# Nanobody variants against an HSR domain-containing protein

The target was an HSR domain-containing protein from muroid rodents, and the sequence used may represent one domain of it.

Target sequence: MSTEDKNSETIPFERMFLTFKRHKVMISNAIKKPFPFLEVLRDSYLITEKMYNDFKDSCTNLVPVQNVVYRALEELEKKFSENFLPVLFSPVNLSEYPDLEPISENFEYGTASTTPTNEEGQRENPASPE

Starting nanobody (VHH): DVQLVESGGGLVQPGGSLRLSCAASGFTFIIIIMGWFRQAPGKEREFIGAILVRRGTTWYAYSEKGRFTISRDNSKNTLYLQMNSLRPEDTAVYYCAAWALDLSSLRFSEYWGQGTLVTVSS

The site was mostly helical and drew on two stretches of the target, roughly F35 to Y52 and N83 to E96. It combined nonpolar residues (F35, P36, V40, V87, P91, V92) with charged ones (E39, R42, D43, E49, E96). Numbering is sequential along each chain and follows no antibody scheme.

All structures and effects described here were computed, and none was confirmed by experiment. Each step mutated the best binder so far, called the reference, and was compared with it.

Step 1. With L52->F, the binder was predicted to bind the target much less readily. In the reference, L52 of CDR2 lay against target F35 and E39, whereas the variant could not be placed reliably on the target. The larger, rigid ring may not have fitted the space that leucine occupied. The mutation was dropped.

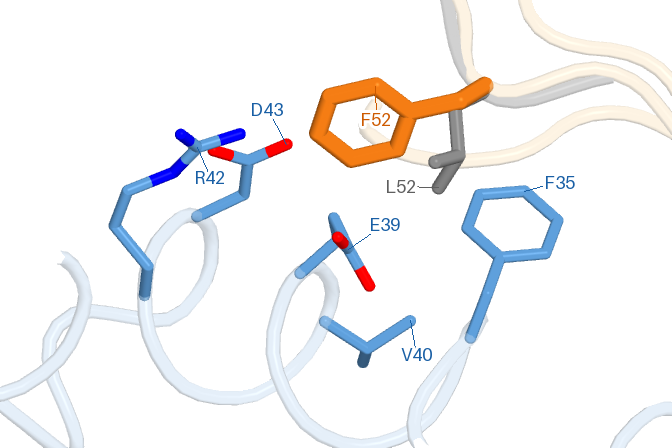
L52->F overlaid on the reference pose near target F35 and E39, with the old side chain gray, the new one orange and target residues blue. Here and below, any dashes link polar atoms that lie close in one sampled model; a bond that most other predictions lack is treated as absent in the text.

Step 2. The predicted change in binding for R107->K was a large decrease. R107 of CDR3 had formed a salt bridge with target E82, and the variant gave no dependable complex. Lysine preserves the charge, so arginine's reach or its broader hydrogen-bonding group may have mattered. Arginine was kept.

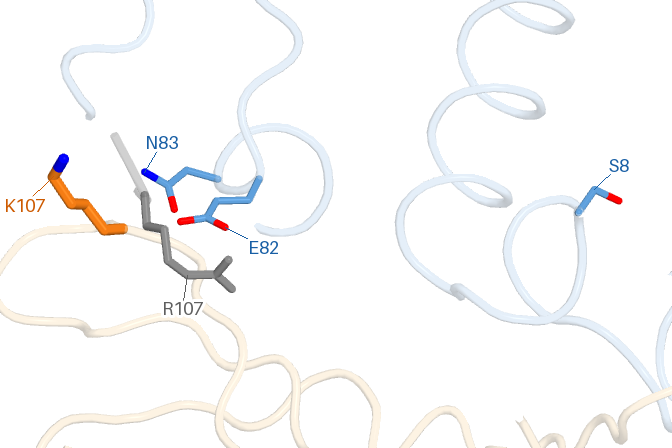
R107->K with target S8, E82 and N83.

Step 3. F108->L appeared to hurt predicted binding. The ring of F108 in CDR3 had rested on target V87, and with leucine the binder's position became uncertain. A smaller side chain probably covered this nonpolar surface less well. The reference was unchanged.

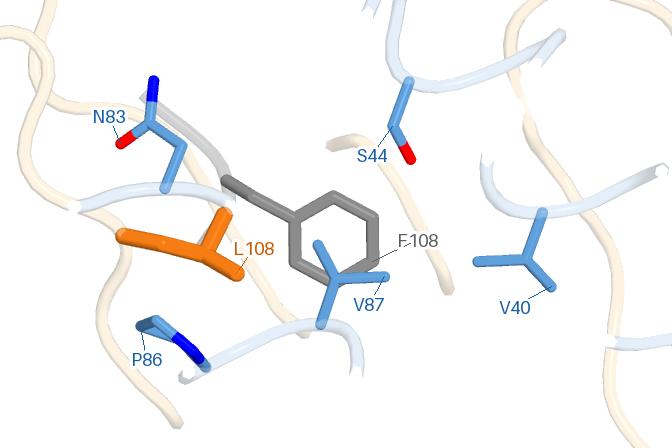
F108->L with target N83, P86 and V87.

Step 4. The computed consequence of A50->S + W99->M for complex formation was a large loss. A50 of CDR2 had only grazed target V92, while W99 of CDR3 had lain against target S90 and P91. The variant had no reliable binding mode and was discarded. Loss of an aromatic face against proline is a plausible cause, although the added hydroxyl at position 50 could also have contributed.

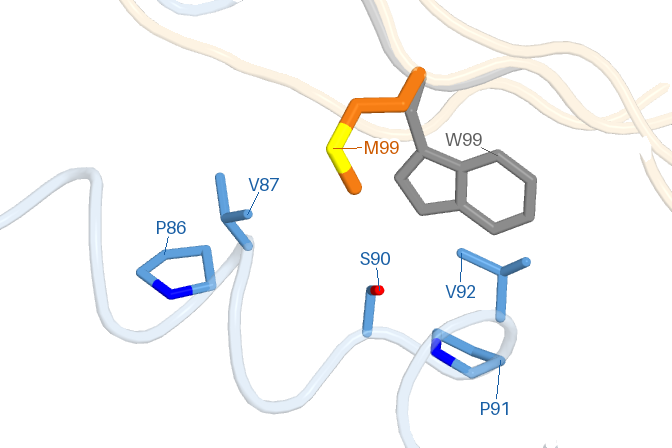
W99->M overlaid on the reference pose near target S90, P91 and V92.

Step 5. The T57->I + F108->Y variant was expected to bind less avidly than the reference. T57 of CDR2 had contacted target F35, and binder F108 had contacted target V87. Both mutations added bulk, and tyrosine brought a hydroxyl toward a largely nonpolar patch. Either might have disturbed the fit, but the modelled complex was too uncertain to tell. Neither was retained.

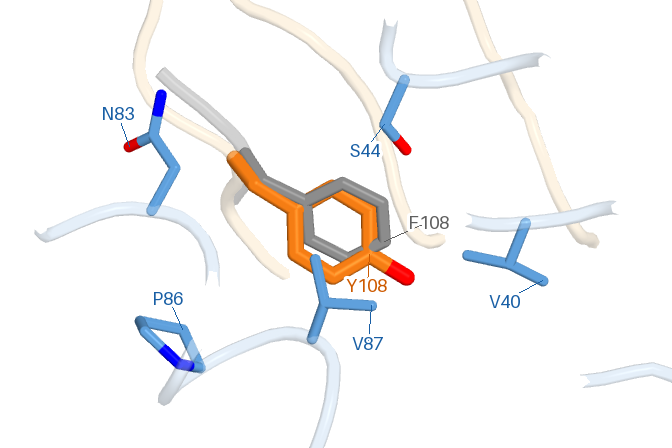
F108->Y overlaid on the reference pose near target N83, P86 and V87.

Step 6. Carrying I32->H + R55->E, the binder was predicted to engage the target far less readily. I32 of CDR1 had touched target D43, and R55 of CDR2 had lain against target R42 despite their like charges. No trustworthy pose emerged for the variant. Glutamate might have relieved that repulsion only to meet the target's nearby acidic residues, or histidine might have fitted poorly. The pair was rejected.

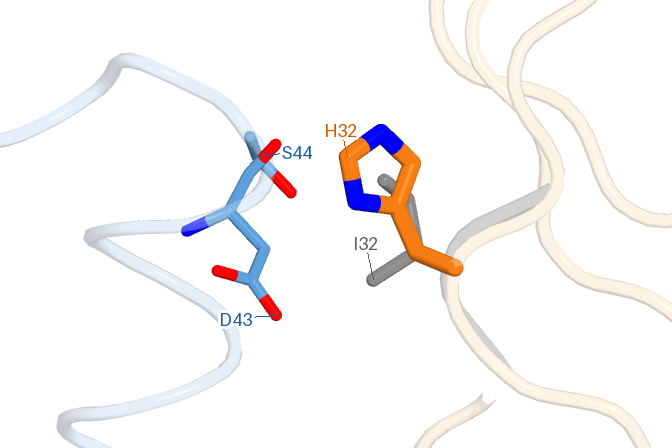
I32->H overlaid on the reference pose near target D43 and S44.

Step 7. For I32->V, the predicted change in binding was an increase. Valine, one carbon smaller and still branched, preserved the CDR1 contact with target D43. Elsewhere, binder I33 and framework F37 gained contact with target V92, while binder W59 lost it. The shorter side chain may have let the binder settle differently around that target valine. This variant became the reference.

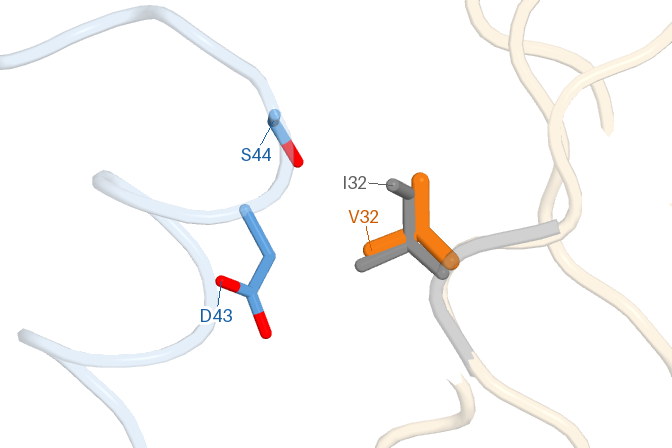
I32->V with target D43 and S44.

Step 8. R54->Y + R55->N seemed to hurt modelled binding severely. Both CDR2 arginines sat near target R42, but in the current reference R54 formed salt bridges with target D43 and E49, and R55 formed one with E49. The variant could not be positioned with confidence, suggesting that those attractions had outweighed the repulsion. Both arginines stayed.

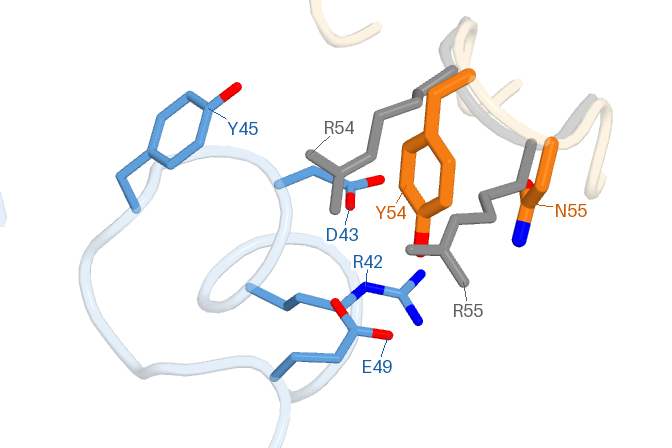
R54->Y + R55->N overlaid on the reference pose near target R42, D43 and E49.

Step 9. For L52->H + W59->I, the computed effect on complex formation was a large loss. In CDR2, L52 had met target F35 and E39, and W59 had covered target F35, P36 and E96. The variant lacked a credible pose and was set aside. A more polar residue at 52 and a smaller one at 59 may each have eroded the packing around target F35.

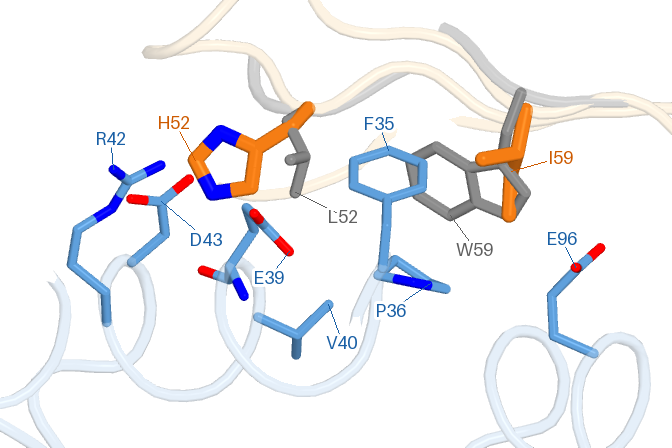
L52->H + W59->I overlaid on the reference pose near target F35, P36, E39 and E96.

Step 10. The L52->I variant was predicted to bind far less avidly than the reference. The contacts of binder L52 with target F35 and E39 gave way to an unresolved interface. Isoleucine matches leucine in size and is similarly nonpolar, but it branches closer to the backbone, so shape appeared to matter here. Leucine was retained.

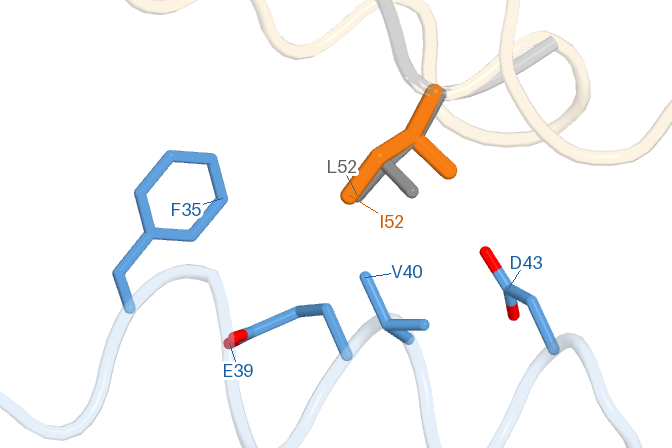
L52->I overlaid on the reference pose near target F35, E39 and V40.

Step 11. With E110->Y, the binder was expected to bind much less readily. E110 of CDR3 had rested against target P91, and the variant had no well-defined placement. Aromatic rings often pair well with proline, so that contact alone did not explain the result. The mutation was not carried forward.

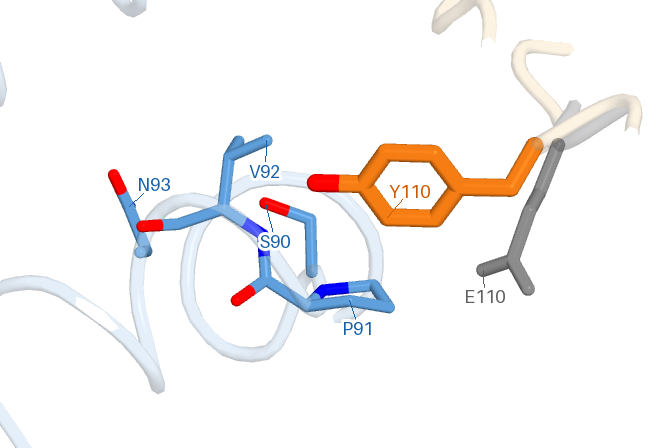
E110->Y overlaid on the reference pose near target S90, P91 and V92.

Step 12. The computed change in binding for R54->S + W59->F was a steep decrease. Serine could not reproduce the salt bridges from binder R54 to target D43 and E49. Phenylalanine offered less surface than binder W59 had spread over target F35, P36 and E96. No reliable complex was obtained, and either mutation could have been responsible. Both were dropped.

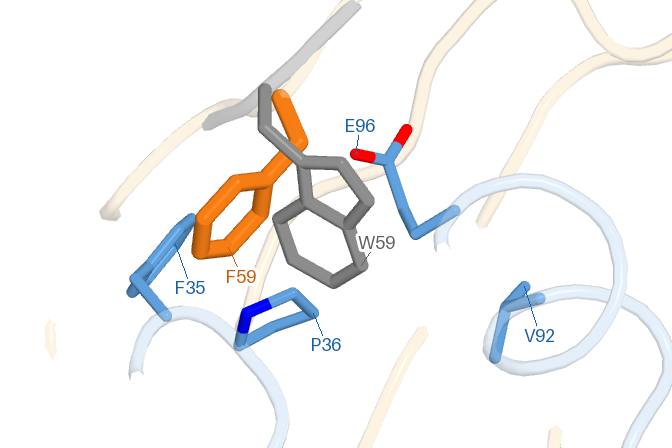
W59->F overlaid on the reference pose near target F35, P36, V92 and E96.

Step 13. V32->Y + L106->W appeared to damage predicted binding greatly. Binder V32 had touched target D43, and L106 of CDR3 had made a backbone hydrogen bond to target N83. The variant's orientation was uncertain. Either large ring might have crowded the interface or shifted its loop, and the reference stood.

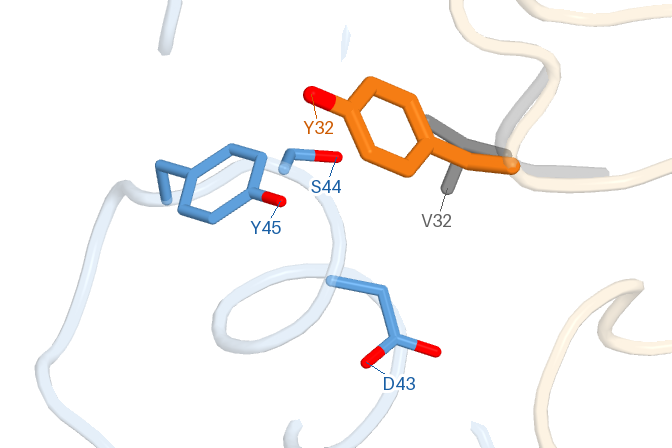
V32->Y overlaid on the reference pose near target D43, S44 and Y45.

Step 14. L52->F, now tested alongside valine at binder position 32, produced a large loss in predicted complex formation. Leucine had still contacted target F35 and E39, and phenylalanine again left the binder without a dependable pose. The repacking in step 7 had apparently made no room for the ring, and leucine stayed.

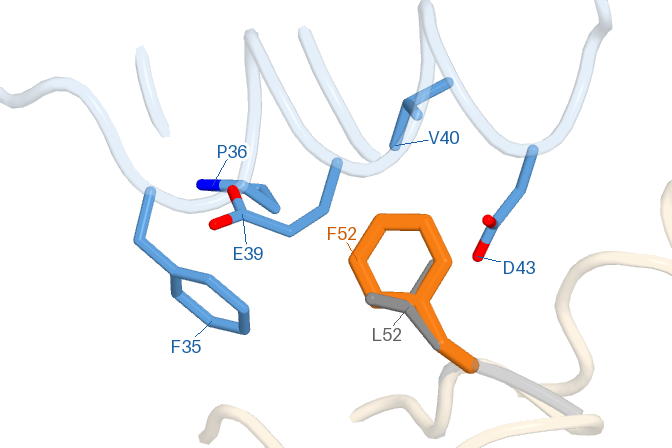
L52->F overlaid on the reference pose near target F35, P36 and E39.

Step 15. The T57->S + L101->I variant was expected to bind far more avidly than the reference. S57 of CDR2 kept threonine's contact with target F35, and I101 of CDR3 kept leucine's contacts with target S44 and Y45. Binder W59 also regained contact with target V92. Removing one methyl group and relocating another may have refined the existing fit, although neither mutation was tested alone. This variant became the reference.

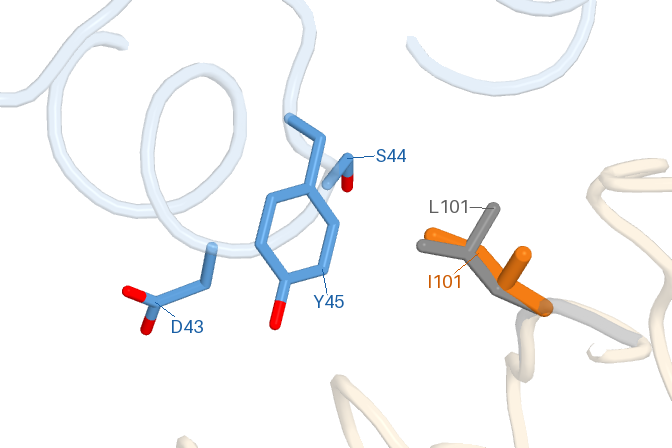
L101->I near target D43, S44 and Y45, with the previous binder overlaid on the new pose.

Step 16. With Y111->V, the binder was predicted to bind far less readily. Y111 of CDR3 had no consistent contact with the target, yet the variant could not be placed reliably. The contacts did not account for this, though the tyrosine may have supported the loop's shape. It was kept.

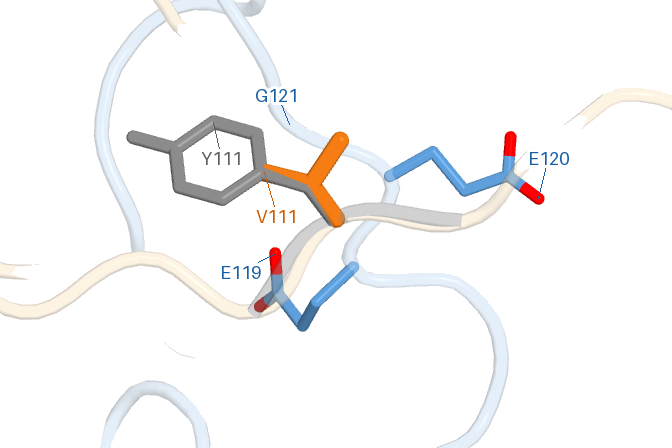
Y111->V overlaid on the reference pose, with target E119, E120 and G121.

Step 17. The modelled change in binding for E110->D was a decrease. In this reference, binder E110 only brushed target P91, and aspartate made no persistent target contact. Because the charge was unchanged, the shorter reach or an effect on CDR3 conformation was the likelier cause. Glutamate was retained.

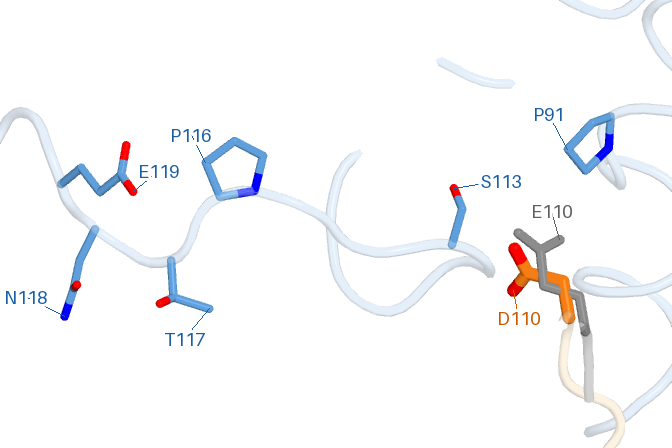
E110->D with target P91, S113 and P116 to E119.

Step 18. I101->D seemed to hurt predicted binding sharply. Binder I101 had lain against target S44 and Y45, and the variant yielded no convincing complex. Aspartate probably removed nonpolar packing while bringing a negative charge near target D43. The mutation was rejected.

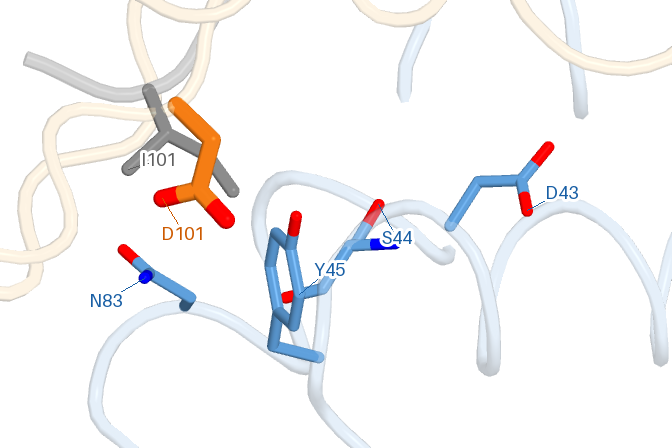
I101->D overlaid on the reference pose near target D43, S44 and Y45.

The best design overall came from step 15 and carried I32->V + T57->S + L101->I. Its predicted binding was far better than that of the starting nanobody, and its interface was modelled with moderate confidence.

Final sequence: DVQLVESGGGLVQPGGSLRLSCAASGFTFIIVIMGWFRQAPGKEREFIGAILVRRGSTWYAYSEKGRFTISRDNSKNTLYLQMNSLRPEDTAVYYCAAWAIDLSSLRFSEYWGQGTLVTVSS

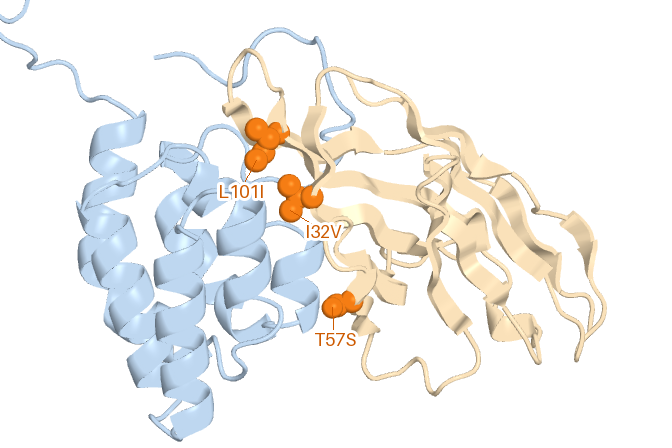
The final complex, with the target pale blue, the binder pale orange and the side chains changed by I32->V + T57->S + L101->I as orange spheres.

The predictions favored a binder that covered the target's nonpolar surfaces with closely fitting side chains. Around target F35, this meant leucine at binder position 52, tryptophan at 59 and a small residue at 57. Around target P91 and V92, binder W99 and I33 were joined by framework F37 and F47. Binder F108 covered target P86 and V87 and, like binder L106, made a backbone hydrogen bond to target N83. Along target D43 to Y45, compact branched residues were preferred: valine at binder position 32 and, in combination with S57, isoleucine at 101, with binder I30 also touching target Y45.

The predictions also favored keeping the binder's arginines. In the final model, R54 paired with target D43 and E49, and R55 hydrogen-bonded to target Y52, even though both lay near target R42. Binder R107, E110 and Y111 were each preferred to the replacements tried, despite making no firm target contact in that model.

The changes to avoid, on these predictions, were a ring or altered branching at binder position 52, leucine at 108 and a negative charge at 101. Paired mutations that shrank either interface tryptophan, removed a CDR2 arginine or put a ring at 32 also fared poorly. The predicted gains came from small adjustments that preserved existing contacts, but chemical similarity alone was no guarantee, as L52->I, R107->K and E110->D showed.